# Fitting a minibinder to a Bacillus PepSY protein

A phenylalanine sits in the middle of this binding site, on a helix between the target's greasy N-terminal stretch and a loop containing a proline. The target is a PepSY domain-containing protein from Bacillus sp. LL01, possibly just one domain of it, and the binder is a helical minibinder of 93 residues.

Target sequence: MFLFIIGNYFHEEPKLQVEMIAFNELTAEERSRILVSPKDSSVQEMTVDEELASQLNTVRVGASLYKVIFNHTQTDSKGNLFVYVDMEREEVVGKGNVGE

Starting binder: SDEMLSRAVDYLIKLVKLEKEFMNLVVSKATDPERYASQVRIIDDSFEAATEAWENGGDKEEIIEMLEDIVEMTEALIRKIRKREKELAAAAQ

Predicted starting complex, target first:
Amino acid sequence: MFLFIIGNYFHEEPKLQVEMIAFNELTAEERSRILVSPKDSSVQEMTVDEELASQLNTVRVGASLYKVIFNHTQTDSKGNLFVYVDMEREEVVGKGNVGE
Amino acid sequence: SDEMLSRAVDYLIKLVKLEKEFMNLVVSKATDPERYASQVRIIDDSFEAATEAWENGGDKEEIIEMLEDIVEMTEALIRKIRKREKELAAAAQ
């Protein structure tokens, strides 16, 4: 049991690093939309297609990004807050709301 | 294994740092930040105790439990603040 719990932390470590980069680049207003913890997110690795490259301008087609969606951050007019993280450069390359 | 425990401590320290940073923001934006000062102090003191134990070669399983308790306290405080701020906003409508 204890080893199983420790093994879960190993699996969460890469996610936490991406979440820390994402959180550090949020404005105070964006951070205030998070309810309890920045760890309450989903992190999806993705490859940049032509549409996304044209939207972001700072990334090339075929580049690898992480999309961090902060759960439970929707407002009356906006879906959940998300951030694109380029782990090679360790920086945020875009932000938005789900459904925009 | 001892290596697994050490990596778990490292993970939990990073998590506590992130959640404390967020807690401090939430407290700073609260209507009455002083309301939560004693709970913030308990969390801060507990984290210093855990990191000092880690730096001094303390028992890793005990340090993990200390850090897990700190995560729980931090998240509980954040939830408490969020609930009260929502209630205050509703009352102001």
């Amino acid at each position: 049991m204890f080893l199983f719990i420790i093994g879960n932390y190993f699996h969460e470590e890469p996610k936490l690093q991406v979440e820390m980069i994402a959180f550090n680049e949020l404005t105070a207003e964006e951070r205030s939309r998070i309810l309890v913890s920045p760890k309450d997110s989903s992190v999806q690795e993705m490859t940049v297609d032509e549409e996304l490259a044209s939207q972001l301008n700072t990334v090339r087609v075929g580049a690898s990004l992480y999309k961090v969606i902060f759960n439970h951050t929707q407002t009356d007019s906006k879906g959940n807050l998300f951030v694109y993280v380029d782990m090679e450069r360790e920086e945020v390359v875009g932000k938005g709301n789900v459904g925009e | 294994s001892d290596e697994m425990l050490s990596r778990a401590v490292d993970y939990l320290i990073k998590l506590v740092k992130l959640e404390k940073e967020f807690m401090n923001l939430v407290v700073s934006k609260a209507t009455d930040p002083e309301r939560y000062a004693s709970q913030v102090r308990i969390i801060d003191d507990s984290f210093e105790a855990a990191t000092e134990a880690w730096e001094n070669g303390g028992d890793k399983e005990e340090i993990i439990e200390m850090l897990e308790d700190i995560v729980e306290m931090t998240e509980a405080l954040i939830r408490k603040i969020r609930k009260r701020e929502k209630e205050l906003a509703a009352a102001a409508q």

Every structure and outcome here is a computed prediction, and none comes from an assay.

In the starting model, the binder's first helix runs across the site, from target F2, I6 and F10, past F23, to R31. Its third helix lies alongside, reaching target Y9 and the loop from I34 to K39. Each mutant is made from the best design so far, called the template, and compared with it. Mutations always refer to the binder.

## 1. R7→F

Problem: What happens when R7→F puts a ring in place of a charge on the first helix?

Solution: The ranking stays about the same, and the template is kept. Binder R7 lies against target F10 and forms a salt bridge with target E13. Phenylalanine cannot make that bridge, but it touches both residues and adds target Y9. The extra aromatic contact may offset the lost charge pair.

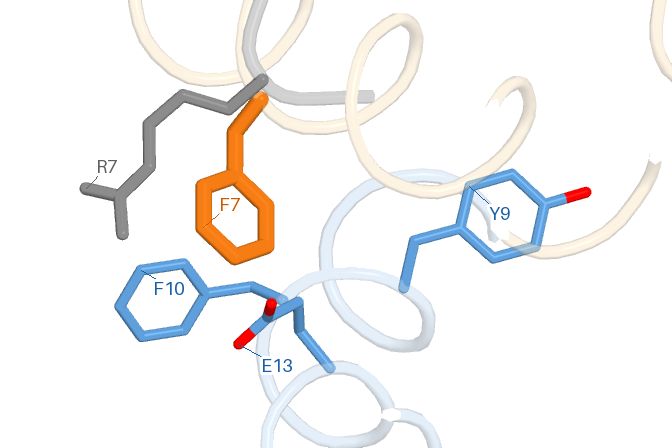
R7→F beside target Y9, F10 and E13, with the old side chain gray, the new one orange and the target's residues blue. The close-ups each come from a single predicted structure, whose polar contacts are dashed; only those that persist from model to model count as bonds in the text.

## 2. S1→D + Y11→M + F22→S

Problem: How does the design respond to S1→D + Y11→M + F22→S?

Solution: It ranks far lower, with no reliable placement on the target. In the template, binder S1 only grazes target L3, but Y11 spans target Y9, E12, E13 and L16, and binder F22 nestles between target F23 and the loop. Removing both rings is the likely cause, though their shares cannot be separated.

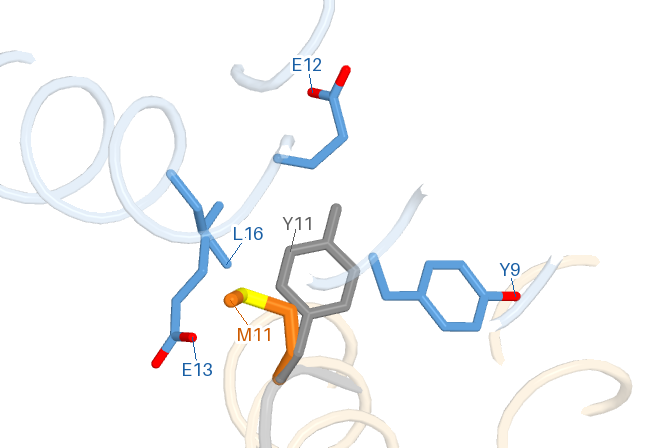
Y11→M, laid onto the template's pose, with target Y9, E12, E13 and L16.

## 3. Y11→K + E19→Y + F22→I

Problem: What does Y11→K + E19→Y + F22→I do to the first helix?

Solution: This mutant ranks far lower and yields no trustworthy complex. The same two rings are gone, along with binder E19, which hydrogen-bonds to target S37. Isoleucine keeps position 22 hydrophobic, but that does not suffice in this combination.

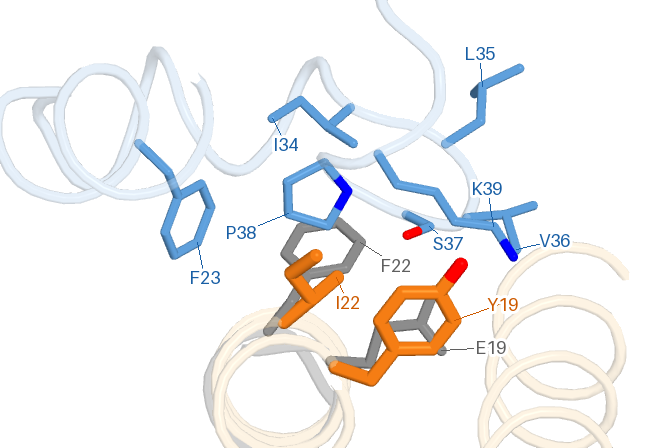
F22→I and E19→Y, laid onto the template's pose, with target F23 and loop residues I34 to K39.

## 4. L18→W + W54→Y + E65→I

Problem: Where does L18→W + W54→Y + E65→I land?

Solution: It ranks higher and becomes the template, with all three mutations carried forward. Binder L18 touches target M20, F23 and P38. Tryptophan's broad indole keeps these and extends to target L16, E19 and K39, although binder E21 loses its contact with target F23 and its salt bridge to R31. Positions 54 and 65 make no lasting contact with the target, so W18 is the likeliest contributor, but it is not tested alone.

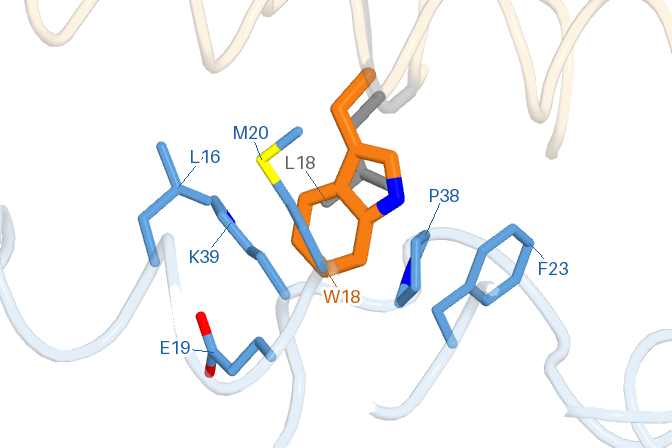
L18→W among target L16, E19, M20, F23, P38 and K39.

## 5. K29→L + E75→N + R82→I

Problem: What follows when K29→L + E75→N + R82→I removes three charges?

Solution: The design ranks far lower, and its position on the target becomes uncertain. Binder K29 only skims target A28, but the other two hold the loop: E75 pairs with target K39, and R82 hydrogen-bonds to the backbone of target I34 and L35. Asparagine has no charge and isoleucine's side chain cannot donate hydrogen bonds, which plausibly releases the third helix.

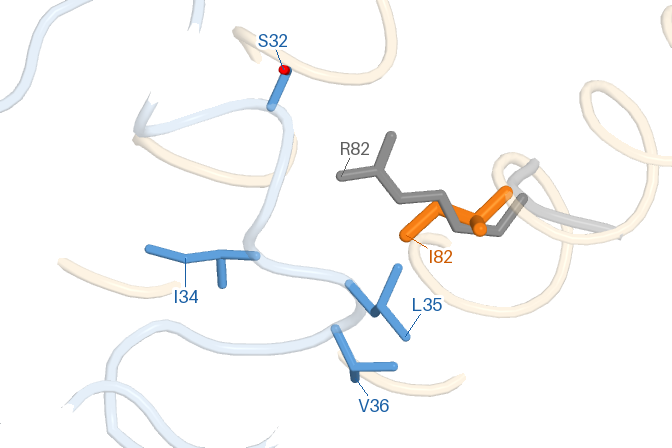
R82→I, laid onto the template's pose, with target S32, I34, L35 and V36.

## 6. E19→S + K29→R + R79→N

Problem: How do the polar swaps E19→S + K29→R + R79→N fare?

Solution: Together they rank far lower. Binder position 29 stays at the fringe, and N79 still touches target V36 as R79 does. The clearest change is that binder S19 loses the hydrogen bond to target S37, probably because serine is too short to reach.

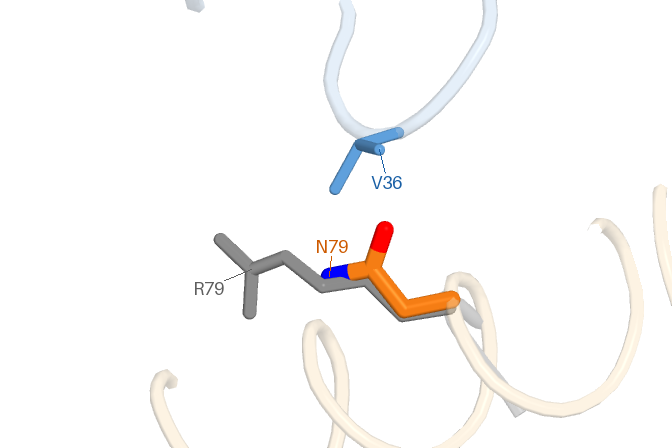
R79→N next to target V36.

## 7. W18→L + E19→A + S46→L

Problem: What is the effect of W18→L + E19→A + S46→L?

Solution: The mutant ranks far lower. Binder L18 gives up target L16, E19 and K39, and alanine cannot hydrogen-bond to target S37. Position 46 stays clear of the interface. Binder E21 and F22 pick up contacts with target F23 and L35 respectively, apparently too little to compensate.

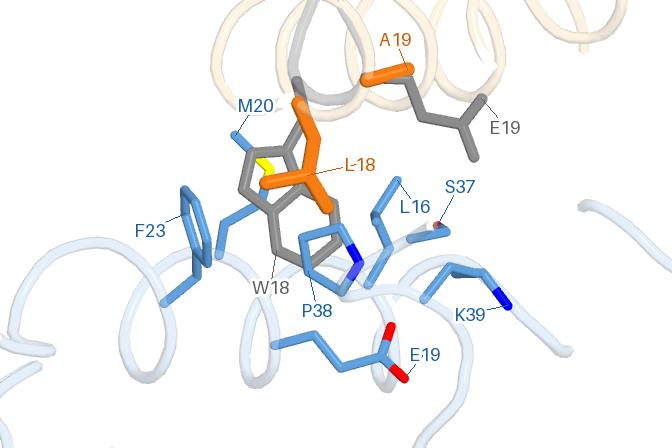
W18→L and E19→A with target L16, E19, M20, F23, S37, P38 and K39.

## 8. D10→E + I78→V

Problem: Does the conservative pair D10→E + I78→V change anything?

Solution: Yes, it ranks higher, and both mutations enter the template. Binder position 10 has no persistent target contact in either form, and V78 rests against target V36 just as I78 does. The contacts do not explain the gain.

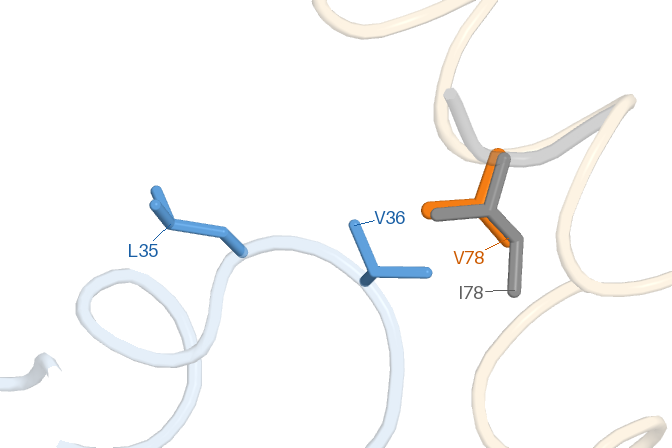
I78→V beside target L35 and V36.

## 9. R7→I + W18→Y + E19→T

Problem: How does R7→I + W18→Y + E19→T compare with the template?

Solution: It ranks far lower. Binder Y18 reaches the same residues as tryptophan and even hydrogen-bonds to the backbone of target P38. However, binder T19 only brushes target S37 and K39, and I7 loses the salt bridge to target E13. Since the first mutant gives up that bridge with little effect, the missing bond to S37 is the stronger suspect.

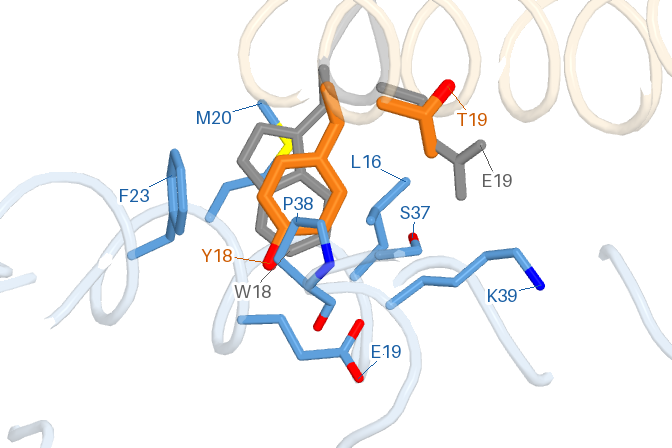
W18→Y and E19→T with target L16, E19, M20, F23, S37, P38 and K39.

## 10. A8→K + E68→H

Problem: What does A8→K + E68→H do around target Y9?

Solution: The ranking hardly moves, so the template stands. Binder K8 trades alanine's contact with target I6 for a faint one with E12. Binder H68 drops the hydrogen bond to target Y9, from which binder Y11 and L12 also withdraw, while binder K14 replaces R7 as the partner of target E13. This region seems able to rearrange at little cost.

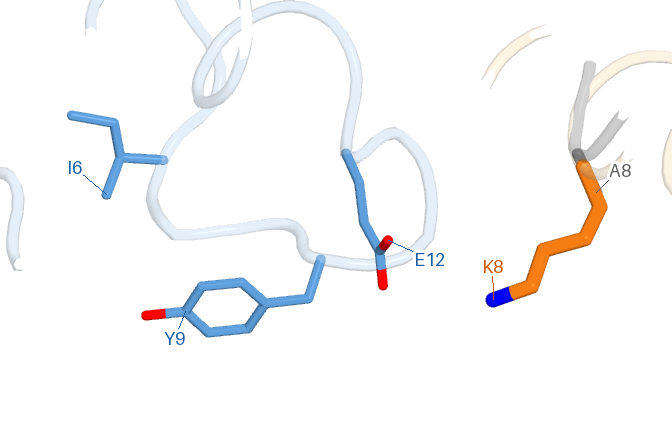
A8→K near target I6, Y9 and E12.

## 11. W18→L + V78→I

Problem: What if W18→L + V78→I restores two starting residues?

Solution: The result ranks lower. Leucine again misses target L16, E19 and K39, even as binder E21 regains target F23 and R31. Binder position 78 touches target V36 either way. This fits an advantage for the large ring at 18, although V78→I may share the cost.

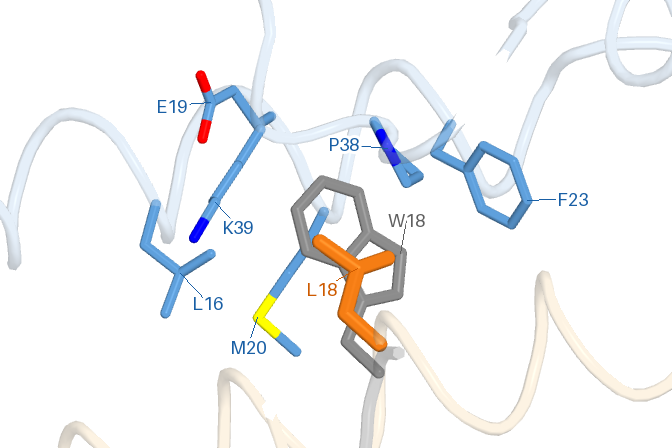
W18→L with target L16, E19, M20, F23, P38 and K39.

## 12. A8→W + F22→S

Problem: How does adding one ring and removing another, A8→W + F22→S, turn out?

Solution: It ranks far lower, and no dependable binding mode emerges. Serine is too small to fill binder F22's place against target F23, I34, V36, S37 and P38. Tryptophan could also crowd target I6, where binder A8 sits, so either mutation may contribute.

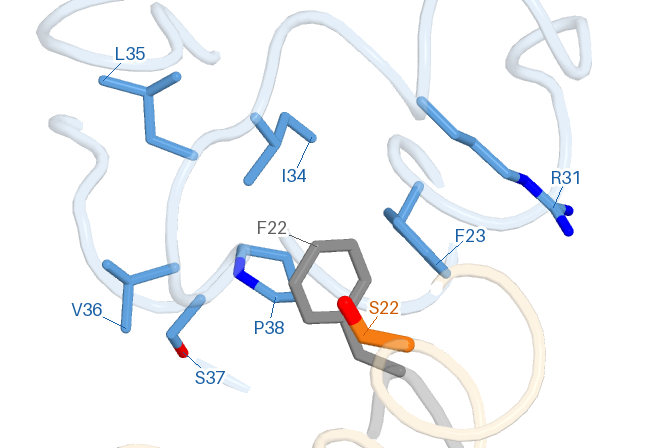
F22→S with target F23, R31 and loop residues I34 to P38.

## 13. L25→F

Problem: What does L25→F do further along the first helix?

Solution: This mutant ranks higher and is the new template. Binder L25 touches only target R31, whereas phenylalanine also covers target A28 and S32. As the sole mutation, it earns the credit. Its flat ring probably suits a surface made of small side chains and an arginine's long stem.

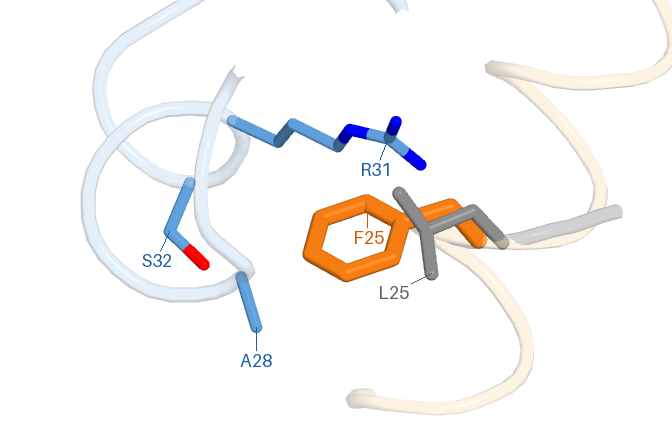
L25→F against target A28, R31 and S32.

## 14. L5→W + F22→S

Problem: What comes of L5→W + F22→S?

Solution: It ranks far lower. Binder W5 touches target I6, as leucine does, while binder S22 keeps target F23 and P38 but loses I34, V36 and S37. New salt bridges from binder E19 and E75 to target K39 do not rescue it, suggesting that charge pairs are a poor substitute for covering the loop.

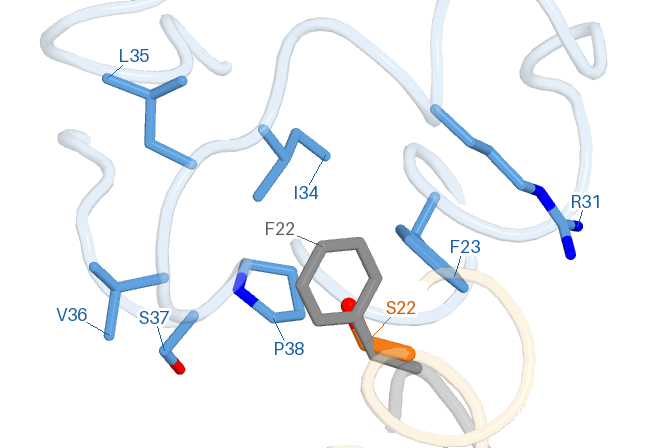
F22→S alongside target F23, R31 and loop residues I34 to P38.

## 15. R7→E + K14→H + F25→Y

Problem: Where does R7→E + K14→H + F25→Y leave the design?

Solution: It ranks lower than the template. Binder H14 gains a hydrogen bond to target E13, but E7 scarcely reaches target F10. Binder Y25 keeps target R31 while losing A28 and S32, and binder R82 loses its bond to the S32 backbone. Tyrosine's hydroxyl may fit poorly here, though the charge reversal at 7 could also matter.

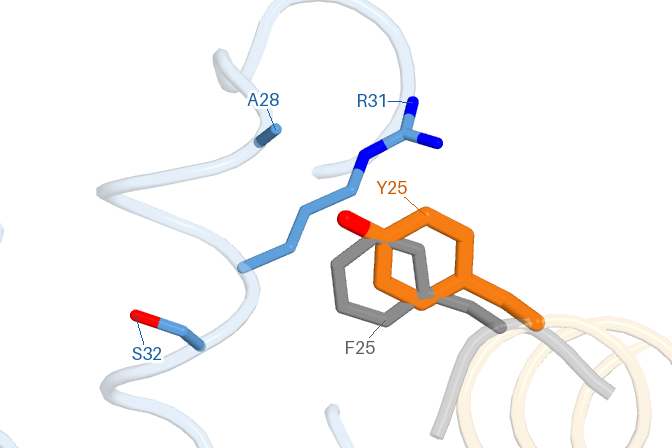
F25→Y with target A28, R31 and S32.

## 16. M4→T + L5→Y

Problem: How does the binder's N-terminal end take M4→T + L5→Y?

Solution: The ranking is essentially level, and neither mutation is kept. Both binder positions still touch target I6, and T4 adds target F10. This end appears to accept quite different shapes.

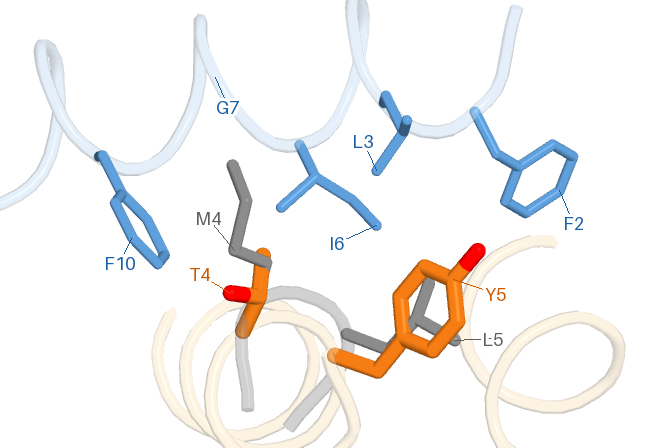
M4→T and L5→Y near target F2, L3, I6, G7 and F10.

## 17. M4→E + T74→I

Problem: What does M4→E + T74→I change?

Solution: It ranks about even with the template, which stays. Binder position 4 shifts from target I6 to F10, and position 74 remains off the interface. That a glutamate is tolerated beside these greasy residues suggests position 4 is partly exposed to water.

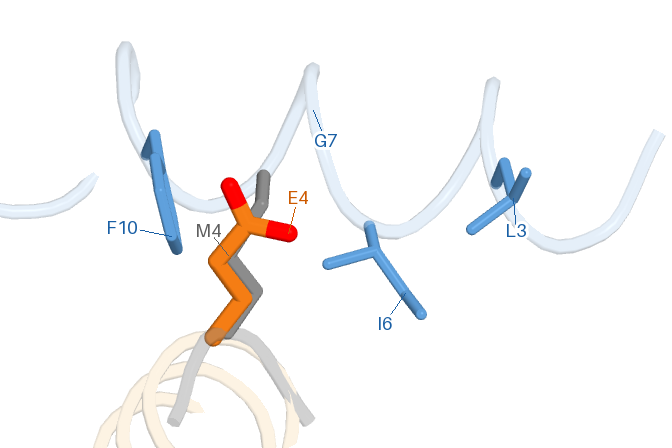
M4→E near target L3, I6, G7 and F10.

## 18. R7→E + F25→R

Problem: How does the charged pair R7→E + F25→R perform?

Solution: The design ranks lower. Binder R25 loses target A28 and S32 and brings a positive charge close to target R31, where repulsion is expected. Binder R82 again loses the S32 backbone, and E7 has only a slight hold on target F10. Both replacements of F25 come with R7→E, so the blame stays shared.

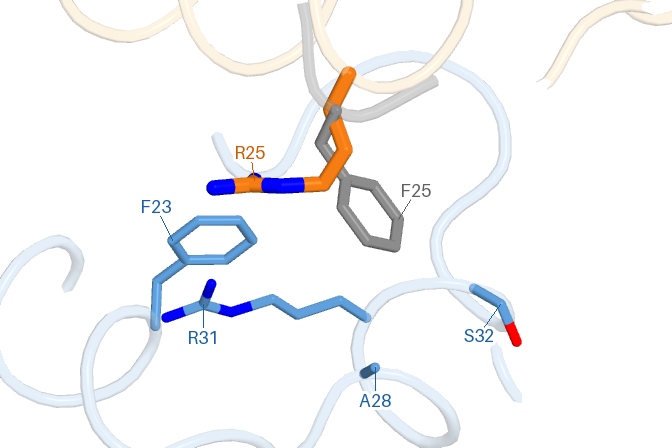
F25→R with target F23, A28, R31 and S32.

## 19. I64→V

Problem: What does trimming the third helix with I64→V do?

Solution: The ranking shows no real change, and the template is retained. Binder I64 only grazes target I6, while valine settles against target F2 and I6. Extra contact at this edge seems to count for little.

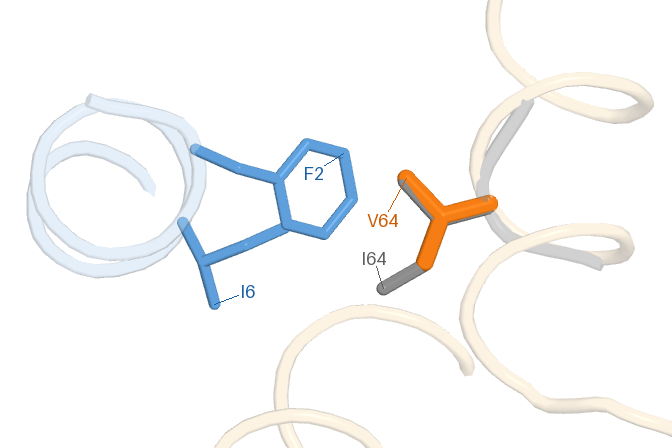
I64→V beside target F2 and I6.

## What this target wants

The best design is mutant 13, carrying D10→E + L18→W + L25→F + W54→Y + E65→I + I78→V. It ranks far higher than the start, and its interface is predicted with confidence.

Final binder: SDEMLSRAVEYLIKLVKWEKEFMNFVVSKATDPERYASQVRIIDDSFEAATEAYENGGDKEEIIIMLEDIVEMTEALVRKIRKREKELAAAAQ

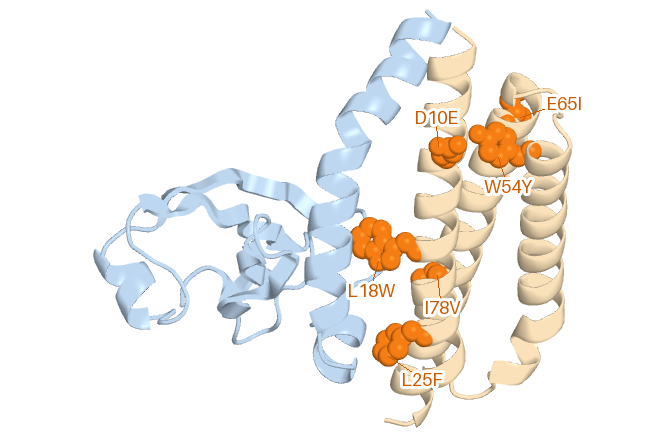
The final complex, with the target pale blue, the binder pale orange and the side chains that differ from the start as orange spheres.

The predictions favor a row of aromatic rings on the binder's first helix: W18 between target L16, M20, F23 and P38, F22 against target F23 and the loop, and F25 over target A28, R31 and S32. Only F25's gain is shown by a single mutation. Binder Y11 also makes broad contact, but is only ever replaced together with F22.

They also favor polar side chains long enough to reach the loop. Every mutant that replaces binder E19, the partner of target S37, ranks far lower, though each has other mutations too. On the third helix, binder R82 bonds to the backbone of target S32, I34 and L35, while E75, V78 and R79 gather around target V36.

Binder positions 4, 5, 7, 8, 64 and 68, facing the target's N-terminal stretch, each accept at least one substitution with little change. On these predictions, the things to avoid are shrinking the rings at 18 and 22, losing glutamate at 19, stripping the charges from 75 and 82 together, and pairing glutamate at 7 with tyrosine or arginine at 25.